User: The target is an antibiotic biosynthesis monooxygenase from Actinomycetota: MSYLNVFRYTLREDCDVAAYDALAVEMYSLAATNTEYEFESIERVAESEHSGVVLERFGSLEGARRWAKCPEHRAAMKRGRAEFYESYAGMGAVLDHEYHFDRATNTSQRSTFAE
The starting nanobody is: QVQLVESGGGSVQAGGSLRLSCAASGNTGKLQLLGWFRQAPGKEREGVAALLKDSGTTYYADSVKGRFTVSLDNAKNTVYLQMNSLKPEDTALYYCAATPFLFLDKVLSERIYLYWGQGTQVTVSA

Folding the sequences together gives this model.
């Protein structure tokens, strides 16, 4: 069952945002290149230069848990708390369904993951 | 996991056109962005065009907007770059790139692209 983690963050106004972005991409690349985490996708919706929401999708809750326990990821989060984050919050859920409409490409579709 | 192979590069005079192709193979089902980048001699690699795989939405660098068109043939897993009204400044090694990461504020940033082709040379003479 696909698993979604939603992570909302706010960076300190005086932090090095370019360094934060570089660390984030390094971590996403580590997740994507190691099959043990069952990584599927990451979407970031920037609210501002210093804030946003990240949608992290995994093939299962177990894959997401292995990623949460990854030593490199834990070290990056520790660095994030020390150097970059003003605050963050997250929540996770097993996906029930998803749907998509795109007017420009005239596409419409729905997927149910309980199948 | 994903292999990208570019083709279609060559030499052309200013004002001419070229069409680049990039065939994608391997585990392509999780890709979200497909992009074209270029590197002129002595310059940093820069984003040229990008396409959202699911919706077909396209993005362009200001320097190529109105002249270049990116498109995707889903059946062939092939992305194209149609380059019209070519200028000597367009001379560069052109790379195809792809990624499972969807950062809409960074679609032309090479840092979010995980997979890269070898590049194909485009030379535009005055």
């Amino acid at each position: 069952m696909s698993y979604l983690n939603v992570f909302r963050y706010t960076l300190r106004e005086d932090c090095d945002v370019a360094a934060y972005d570089a660390l984030a991409v390094e971590m996403y690349s580590l997740a994507a290149t190691n099959t043990e985490y069952e990584f599927e996708s990451i979407e970031r919706v920037a609210e501002s230069e210093h804030s946003g929401v990240v949608l992290e999708r995994f093939g299962s809750l177990e894959g997401a848990r292995r990623w949460a326990k990854c030593p490199e990821h834990r070290a990056a989060m520790k660095r994030g708390r020390a150097e970059f984050y003003e605050s963050y919050a997250g929540m996770g859920a097993v996906l029930d369904h998803e749907y998509h409409f795109d007017r420009a490409t005239n596409t419409s579709q729905r997927s149910t993951f309980a199948e | 996991q994903v292999q990208l192979v570019e083709s279609g590069g060559g030499s052309v005079q200013a004002g001419g056109s070229l069409r680049l192709s990039c065939a994608a193979s391997g585990n392509t089902g999780k890709l979200q962005l497909l992009g074209w980048f270029r590197q002129a001699p002595g310059k940093e690699r820069e984003g040229v065009a990008a396409l959202l795989k699911d919706s077909g939405t396209t993005y362009y660098a200001d320097s190529v907007k109105g002249r270049f068109t990116v498109s995707l043939d889903n059946a062939k897993n092939t992305v194209y770059l149609q380059m019209n009204s070519l200028k000597p400044e367009d001379t560069a090694l052109y790379y195809c790139a792809a990624t499972p990461f969807l950062f809409l504020d960074k679609v032309l940033s090479e840092r979010i692209y995980l997979y890269w082709g070898q590049g194909t040379q485009v030379t535009v003479s005055a």

Expert: All structures and binding outcomes here are computer predictions, not measurements.

User: Numbering each chain sequentially, what does p.Phe101His/p.Phe103Gly/p.Asp105Gln do in the nanobody's CDR3? Phe101 rests on target Tyr28, Ser29, Ala32 and Phe39, and Phe103 on Tyr28, Ile42 and Arg44. Asp105 forms a salt bridge with target Arg44 and touches Ala46.

Expert: The candidate ranks lower and has no reliable pose. Losing hydrophobic surface and a charge pair could each hurt, but the edits can't be separated. The starting nanobody remains the working design.

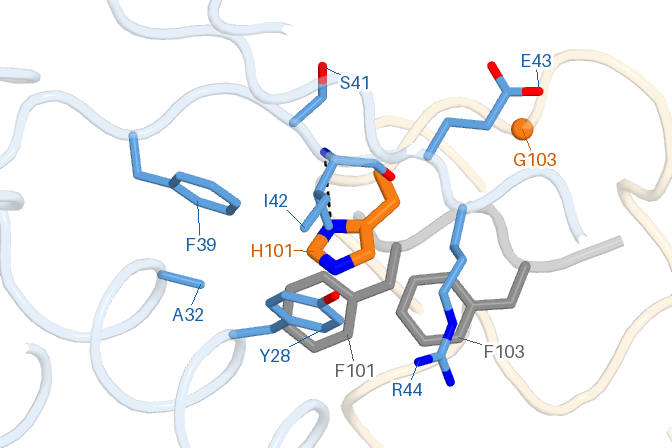
Edits p.Phe101His/p.Phe103Gly near target Tyr28, Phe39 and Ile42, with old side chains gray, new ones orange and target residues blue. Here and below, any dashes link polar atoms that lie close in one sampled model; a bond that most other predictions lack is treated as absent in the text.

User: What about p.Pro100Ile/p.Asp105Tyr/p.Arg111Ile? Besides Asp105 with its salt bridge, this replaces Pro100, which skims target Phe39 through Ile42, and Arg111, which grazes target Val25.

Expert: Computed binding goes down, and the placement is uncertain. Tyrosine cannot supply aspartate's charge, and removing proline may loosen the loop.

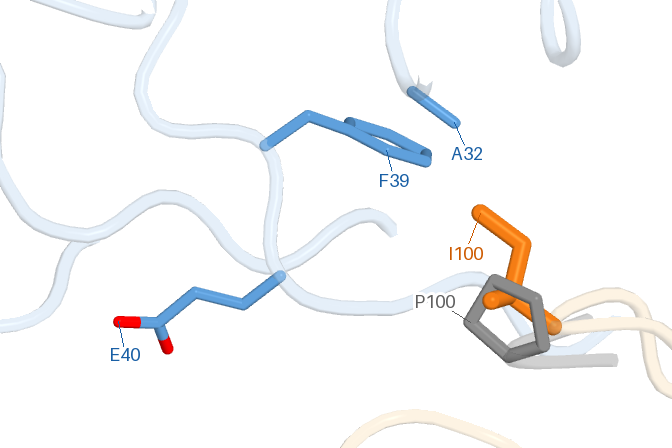
Edit p.Pro100Ile beside target Ala32, Phe39 and Glu40.

User: In CDR2, Ser55 only brushes target Asp102. How does p.Ser55Ala fare?

Expert: It ranks about the same and isn't kept. The hydroxyl seems to contribute little, though the pose is too uncertain to confirm that.

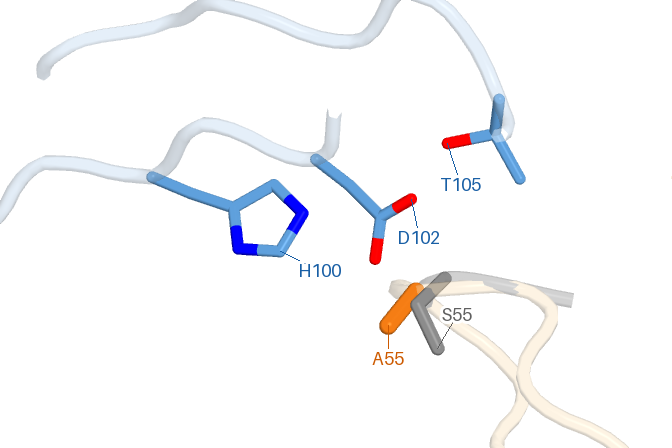
Edit p.Ser55Ala near target His100, Asp102 and Thr105.

User: And p.Phe103Leu, replacing the ring that lies against target Tyr28, Ile42 and Arg44?

Expert: Computed binding holds steady. Leu103 still meets Tyr28 and Arg44 but not Ile42, while binder Arg111 gains contact with target Ala22. An aliphatic side chain apparently serves here too, but the working design keeps phenylalanine.

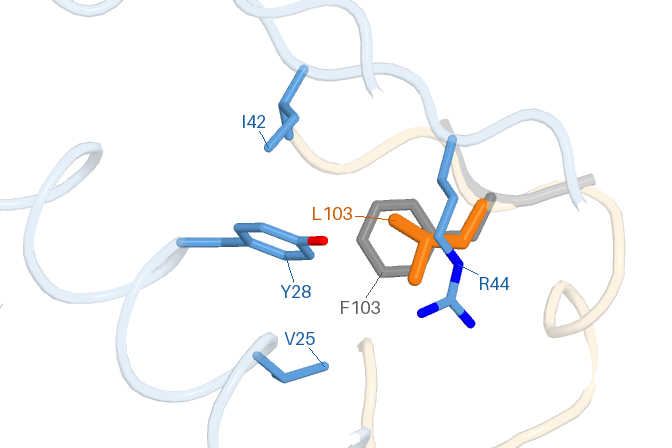
Edit p.Phe103Leu among target Val25, Tyr28, Ile42 and Arg44.

User: Leu102 makes backbone hydrogen bonds with target Ile42 and Arg44 and leans on Glu43. What happens with p.Leu102Ile/p.Asp105Arg/p.Arg111Pro, which also replaces the salt-bridging aspartate and the arginine near target Val25?

Expert: This is predicted to bind worse, with no dependable pose. Arg105 would face the target's Arg44, plausibly turning attraction into repulsion, and the new proline may strain the loop.

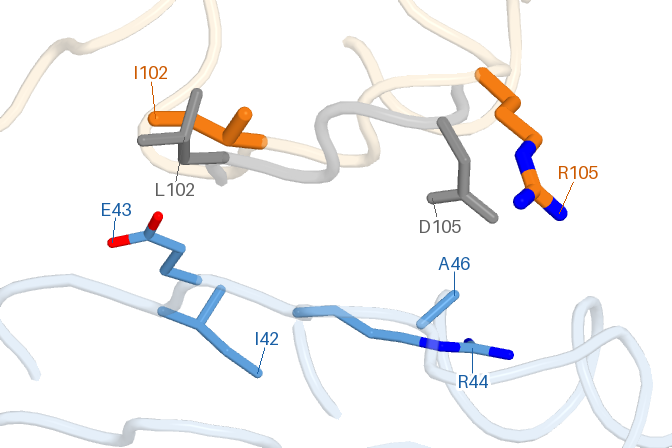
Edits p.Leu102Ile/p.Asp105Arg by target Ile42, Glu43, Arg44 and Ala46.

User: How about p.Leu102His/p.Phe103Tyr/p.Leu114Ser? Leu102 lies along the target's strand, Phe103 against its Tyr28, Ile42 and Arg44, and Leu114 against Thr33 in its helix.

Expert: The candidate ranks lower, and its contacts can't be trusted. Every edit makes a hydrophobic side chain more polar, which may weaken packing.

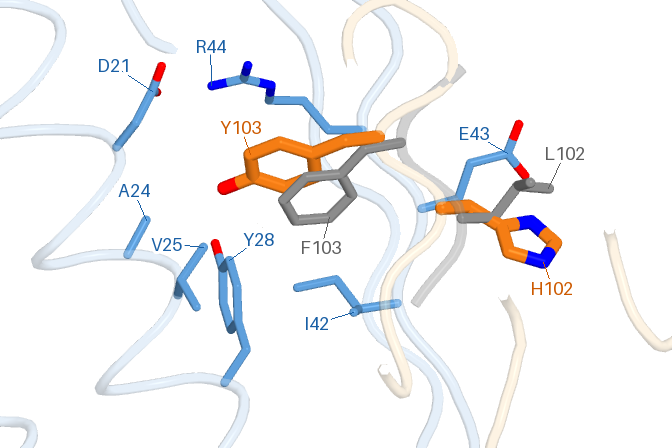
Edits p.Phe103Tyr/p.Leu102His near target Val25, Tyr28, Ile42 and Arg44.

User: Consider p.Ser55Thr/p.Gly56Ser/p.Leu102Met. Ser55 grazes target Asp102, Gly56 has no consistent partner, and Leu102 pairs with the strand while touching target Glu43.

Expert: Predicted binding is essentially unchanged, so the starting sequence stays. Met102 preserves the backbone bonds and the Glu43 contact, and the CDR2 residues remain peripheral. Since those bonds use main-chain atoms, some side-chain variety is probably tolerated.

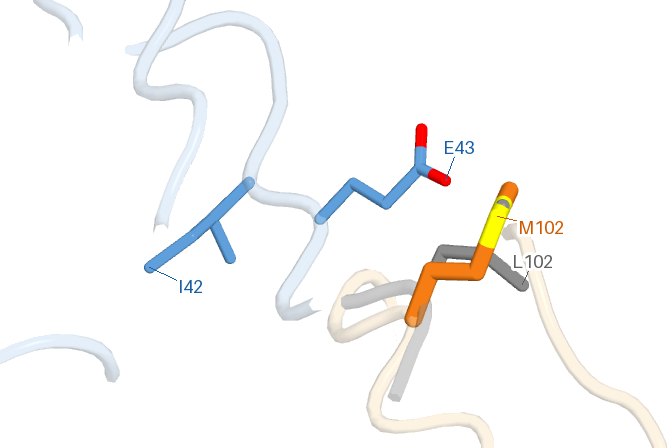
Edit p.Leu102Met alongside target Ile42 and Glu43.

User: Lys106 forms a salt bridge with target Asp21, and Leu114 rests on Thr33. What does p.Lys106Tyr/p.Leu114Gln give?

Expert: Computed binding drops, and no convincing pose emerges. Removing the positive charge opposite Asp21 could be responsible, as could the more polar residue at 114.

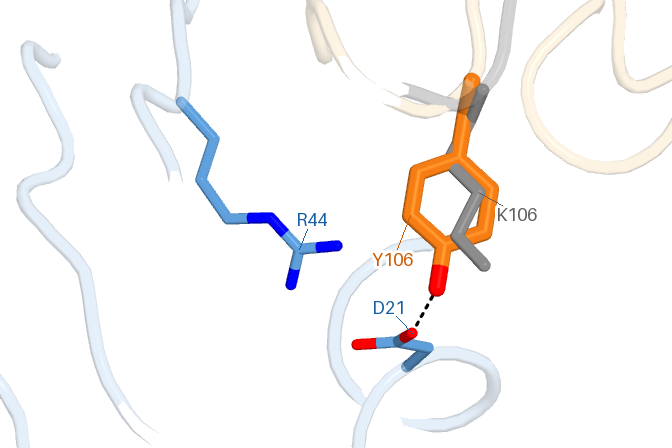
Edit p.Lys106Tyr near target Asp21 and Arg44.

User: And p.Asp105Arg/p.Ile112Val? Asp105 pairs with target Arg44, while Ile112 just reaches target Val25.

Expert: It ranks lower, without a trustworthy pose. Charge reversal beside Arg44 seems a likelier cause than trimming a marginal isoleucine.

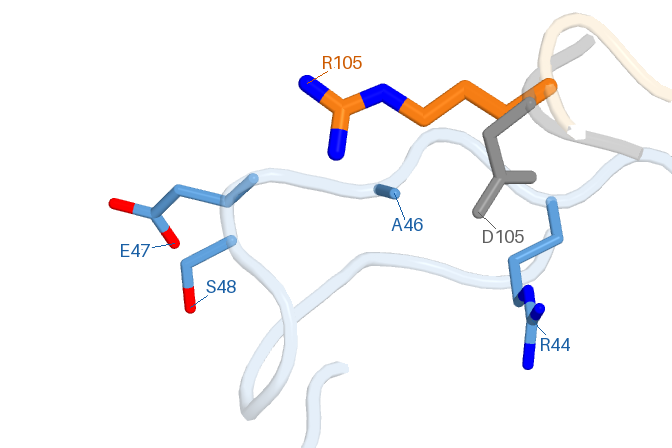
Edit p.Asp105Arg near target Arg44, Ala46 and Glu47, with the variant laid onto the earlier design's pose.

User: What of p.Asp54Tyr/p.Asp105Tyr/p.Leu114Ile? The old residues respectively brush target His100, bridge to Arg44 and touch Thr33.

Expert: The candidate is predicted to bind worse, and its position is unresolved. Every candidate so far that replaces Asp105 has dropped, which points toward the salt bridge, though other edits have always come along.

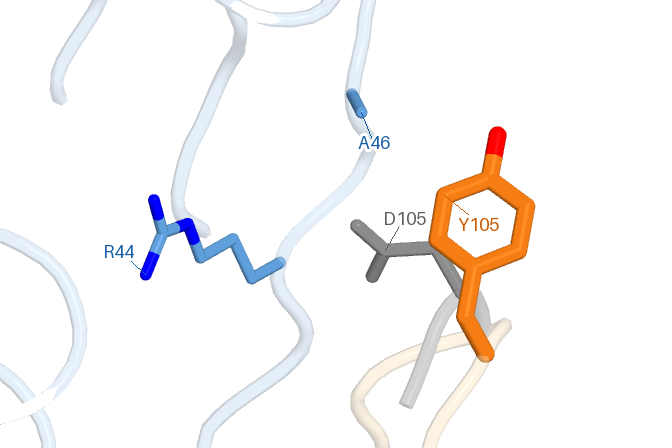
Edit p.Asp105Tyr beside target Arg44 and Ala46.

User: How does p.Leu102Gly/p.Arg111Leu do? Leu102 bonds to the target's strand and covers Glu43, and Arg111 makes glancing contact with target Val25.

Expert: Computed binding goes up sharply, and this becomes the working design. Gly102 keeps the backbone bonds but loses Glu43, while Leu111 settles against target Asp21, Ala22 and Val25. Elsewhere, binder Gln32 gains a hydrogen bond to the backbone of target Ile42, Phe103 reaches target Ala24, and Leu104 takes up contact with Glu43. Leucine plausibly suits the helix's alanine and valine better than charged arginine does, though neither edit is seen alone.

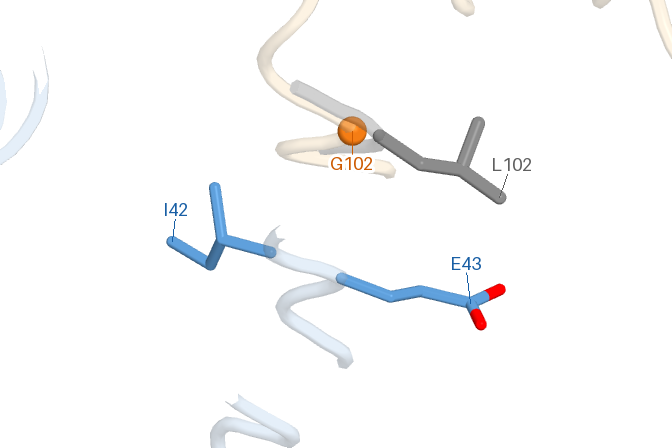
Edit p.Leu102Gly next to target Ile42 and Glu43.

User: In that design, Phe101 contacts target Tyr28, Ser29, Ala32 and Ile42. What does p.Phe101Leu do?

Expert: It ranks higher and joins the working design. Leu101 touches target Val25, Tyr28 and Ile42, giving up Ser29 and Ala32. The smaller hydrophobic side chain may fit more comfortably between helix and strand.

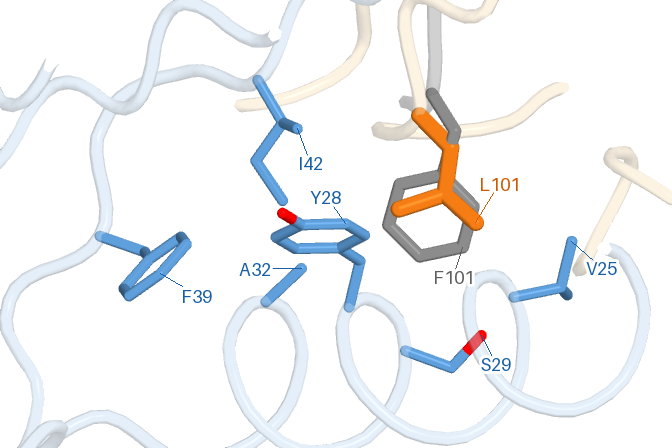
Edit p.Phe101Leu among target Val25, Tyr28, Ala32 and Ile42.

User: What about p.Ser55Asp/p.Phe103Tyr/p.Leu104Pro? Ser55 skims target His100 and Asp102, Phe103 contacts Ala24, Val25, Tyr28 and Arg44, and Leu104 makes a backbone hydrogen bond with Arg44.

Expert: Computed binding goes down. Asp55 puts negative charge near target Asp102, and Tyr103 loses Ala24 and Tyr28. Pro104, which has no amide hydrogen, loses the backbone bond and only grazes Glu43 and Arg44. Binder Asp105 also slips off target Ala46. Any of these could contribute.

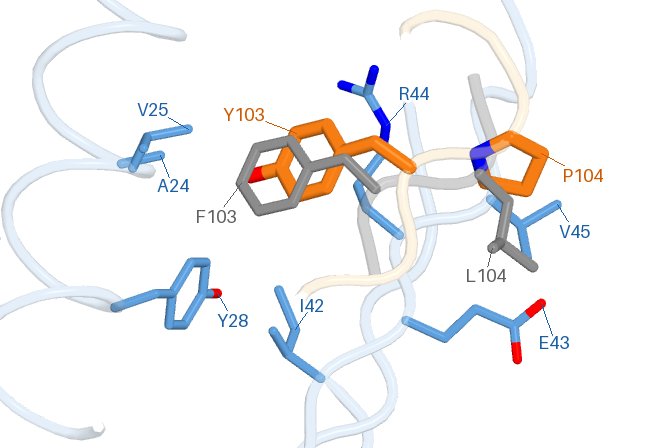
Edits p.Phe103Tyr/p.Leu104Pro near target Ala24, Tyr28, Glu43 and Arg44.

User: Leu114 now sits against target Ser29. How does p.Leu114Tyr compare?

Expert: It ranks lower, so leucine stays. Tyr114 touches both Ser29 and Thr33, and that wider contact doesn't explain the decline.

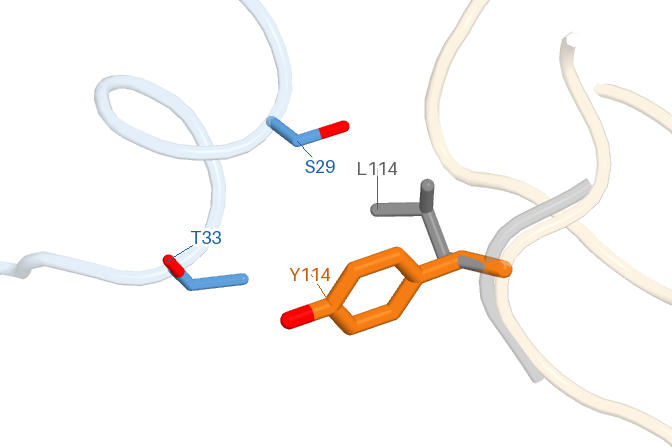
Edit p.Leu114Tyr beside target Ser29 and Thr33.

User: And p.Asp105Gln by itself, where the aspartate bridges to target Arg44 and touches Ala46?

Expert: It is predicted to bind far worse, with no credible pose. This isolates position 105. Glutamine can form hydrogen bonds but is neutral, so the negative charge probably matters, consistent with the tyrosine and arginine candidates.

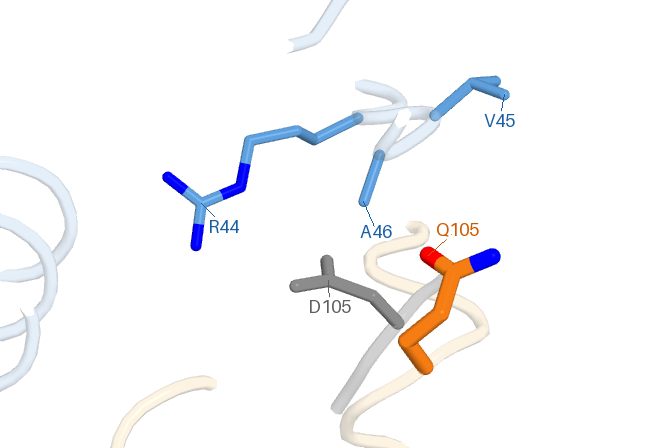
Edit p.Asp105Gln near target Arg44, Val45 and Ala46.

User: What happens with p.Gly102Ile/p.Asp105Tyr? Gly102 bonds through its backbone to target Ile42 and Arg44, and Asp105 pairs with Arg44's side chain.

Expert: Computed binding falls steeply, and the pose is unreliable. Losing the salt bridge could account for this, so it says little about isoleucine at 102.

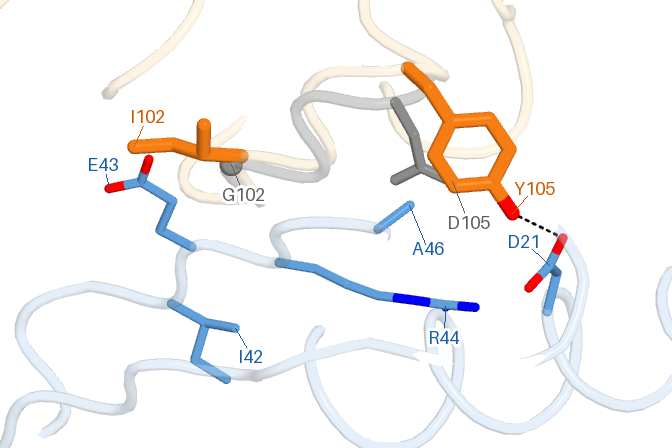
Edits p.Gly102Ile/p.Asp105Tyr by target Ile42, Glu43, Arg44 and Ala46.

User: How about p.Leu52Ile/p.Gly102Leu/p.Ile112Val? Leu52 in CDR2 has no stable target contact, Gly102 pairs with the strand, and Ile112 lightly touches target Val25.

Expert: The candidate ranks higher, and all three edits enter the working design. Leu102 keeps the backbone bonds and recovers contact with target Glu43, while Ile52 and Val112 engage no more than their predecessors. The restored packing may help, though it isn't isolated. Glycine now looks unnecessary, which suggests Leu111 drove the earlier large gain.

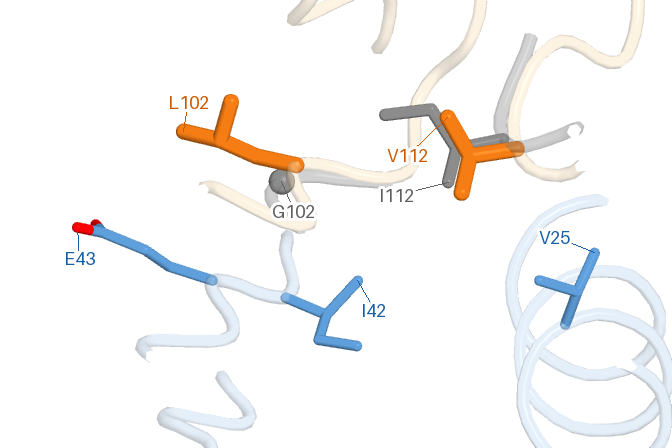
Edits p.Gly102Leu/p.Ile112Val near target Val25, Ile42 and Glu43.

User: And p.Leu101Phe/p.Phe103Tyr? Leu101 rests on target Val25 and Tyr28, and Phe103 on those plus Ala24, Ile42 and Arg44.

Expert: This is predicted to bind worse. Phe101 spreads onto target Ser29, Ala32, Phe39 and Ile42, but Tyr103 retains only Ile42 and Arg44. Binder Lys30 trades its hydrogen bond to the Phe39 backbone for contact with target Glu40, and Pro100 shifts from target Ala32 to Ser41. Binder Asp54 gains a backbone hydrogen bond with target His100, while Leu104 leaves Glu43. The larger side chains may displace the loop, in line with earlier results for both edits.

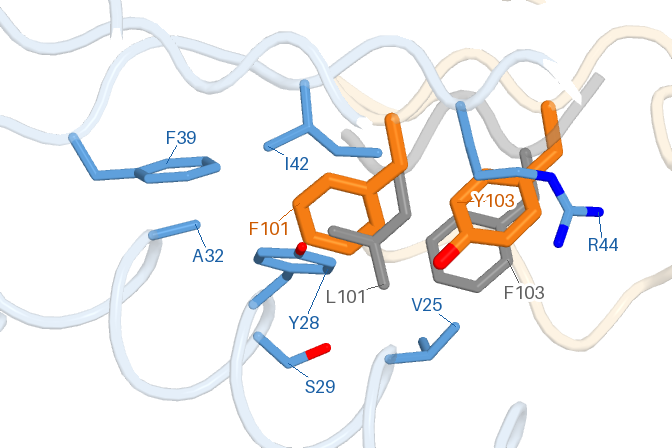
Edits p.Leu101Phe/p.Phe103Tyr among target Val25, Tyr28, Phe39, Ile42 and Arg44.

User: Which design is best overall?

Expert: The working design carrying p.Leu52Ile/p.Phe101Leu/p.Arg111Leu/p.Ile112Val is predicted to bind far better than the start, with a confidently modelled interface.

Its sequence is: QVQLVESGGGSVQAGGSLRLSCAASGNTGKLQLLGWFRQAPGKEREGVAALIKDSGTTYYADSVKGRFTVSLDNAKNTVYLQMNSLKPEDTALYYCAATPLLFLDKVLSELVYLYWGQGTQVTVSA

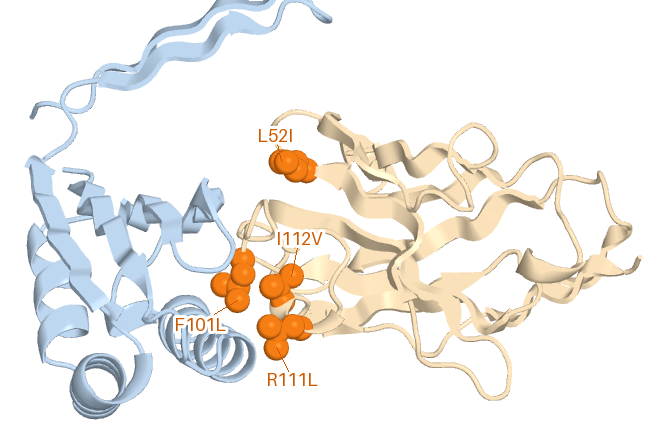
The final complex, with the target pale blue, the binder pale orange and side chains that differ from the start as orange spheres.

User: What does this target want from a binder?

Expert: The predictions favor a CDR3 that pairs with the target's strand and lays hydrophobic side chains against the neighboring helix. Binder residues 102 and 104 supply backbone hydrogen bonds along target Ile42 to Arg44, with leucines covering Glu43. Position 102 also accommodates methionine or glycine. From CDR1, Lys30 and Gln32 bond to the backbone of target Phe39 and Ile42.

Against the helix, the predictions favor leucine at 101 for target Val25 and Tyr28, and probably leucine at 111 for Asp21, Ala22 and Val25. Phenylalanine at 103 spans helix and strand, though leucine does about as well in the starting design. Leu114 on target Ser29 outranks tyrosine.

The clearest predicted need is aspartate at 105, opposite target Arg44, as every replacement tried ranks lower. Lys106 opposite target Asp21 also looks worth keeping, on weaker evidence. The predictions disfavor the bulkier phenylalanine at 101 and, judging only from combined edits, tyrosine at 103, proline at 104 and negative charge near target Asp102.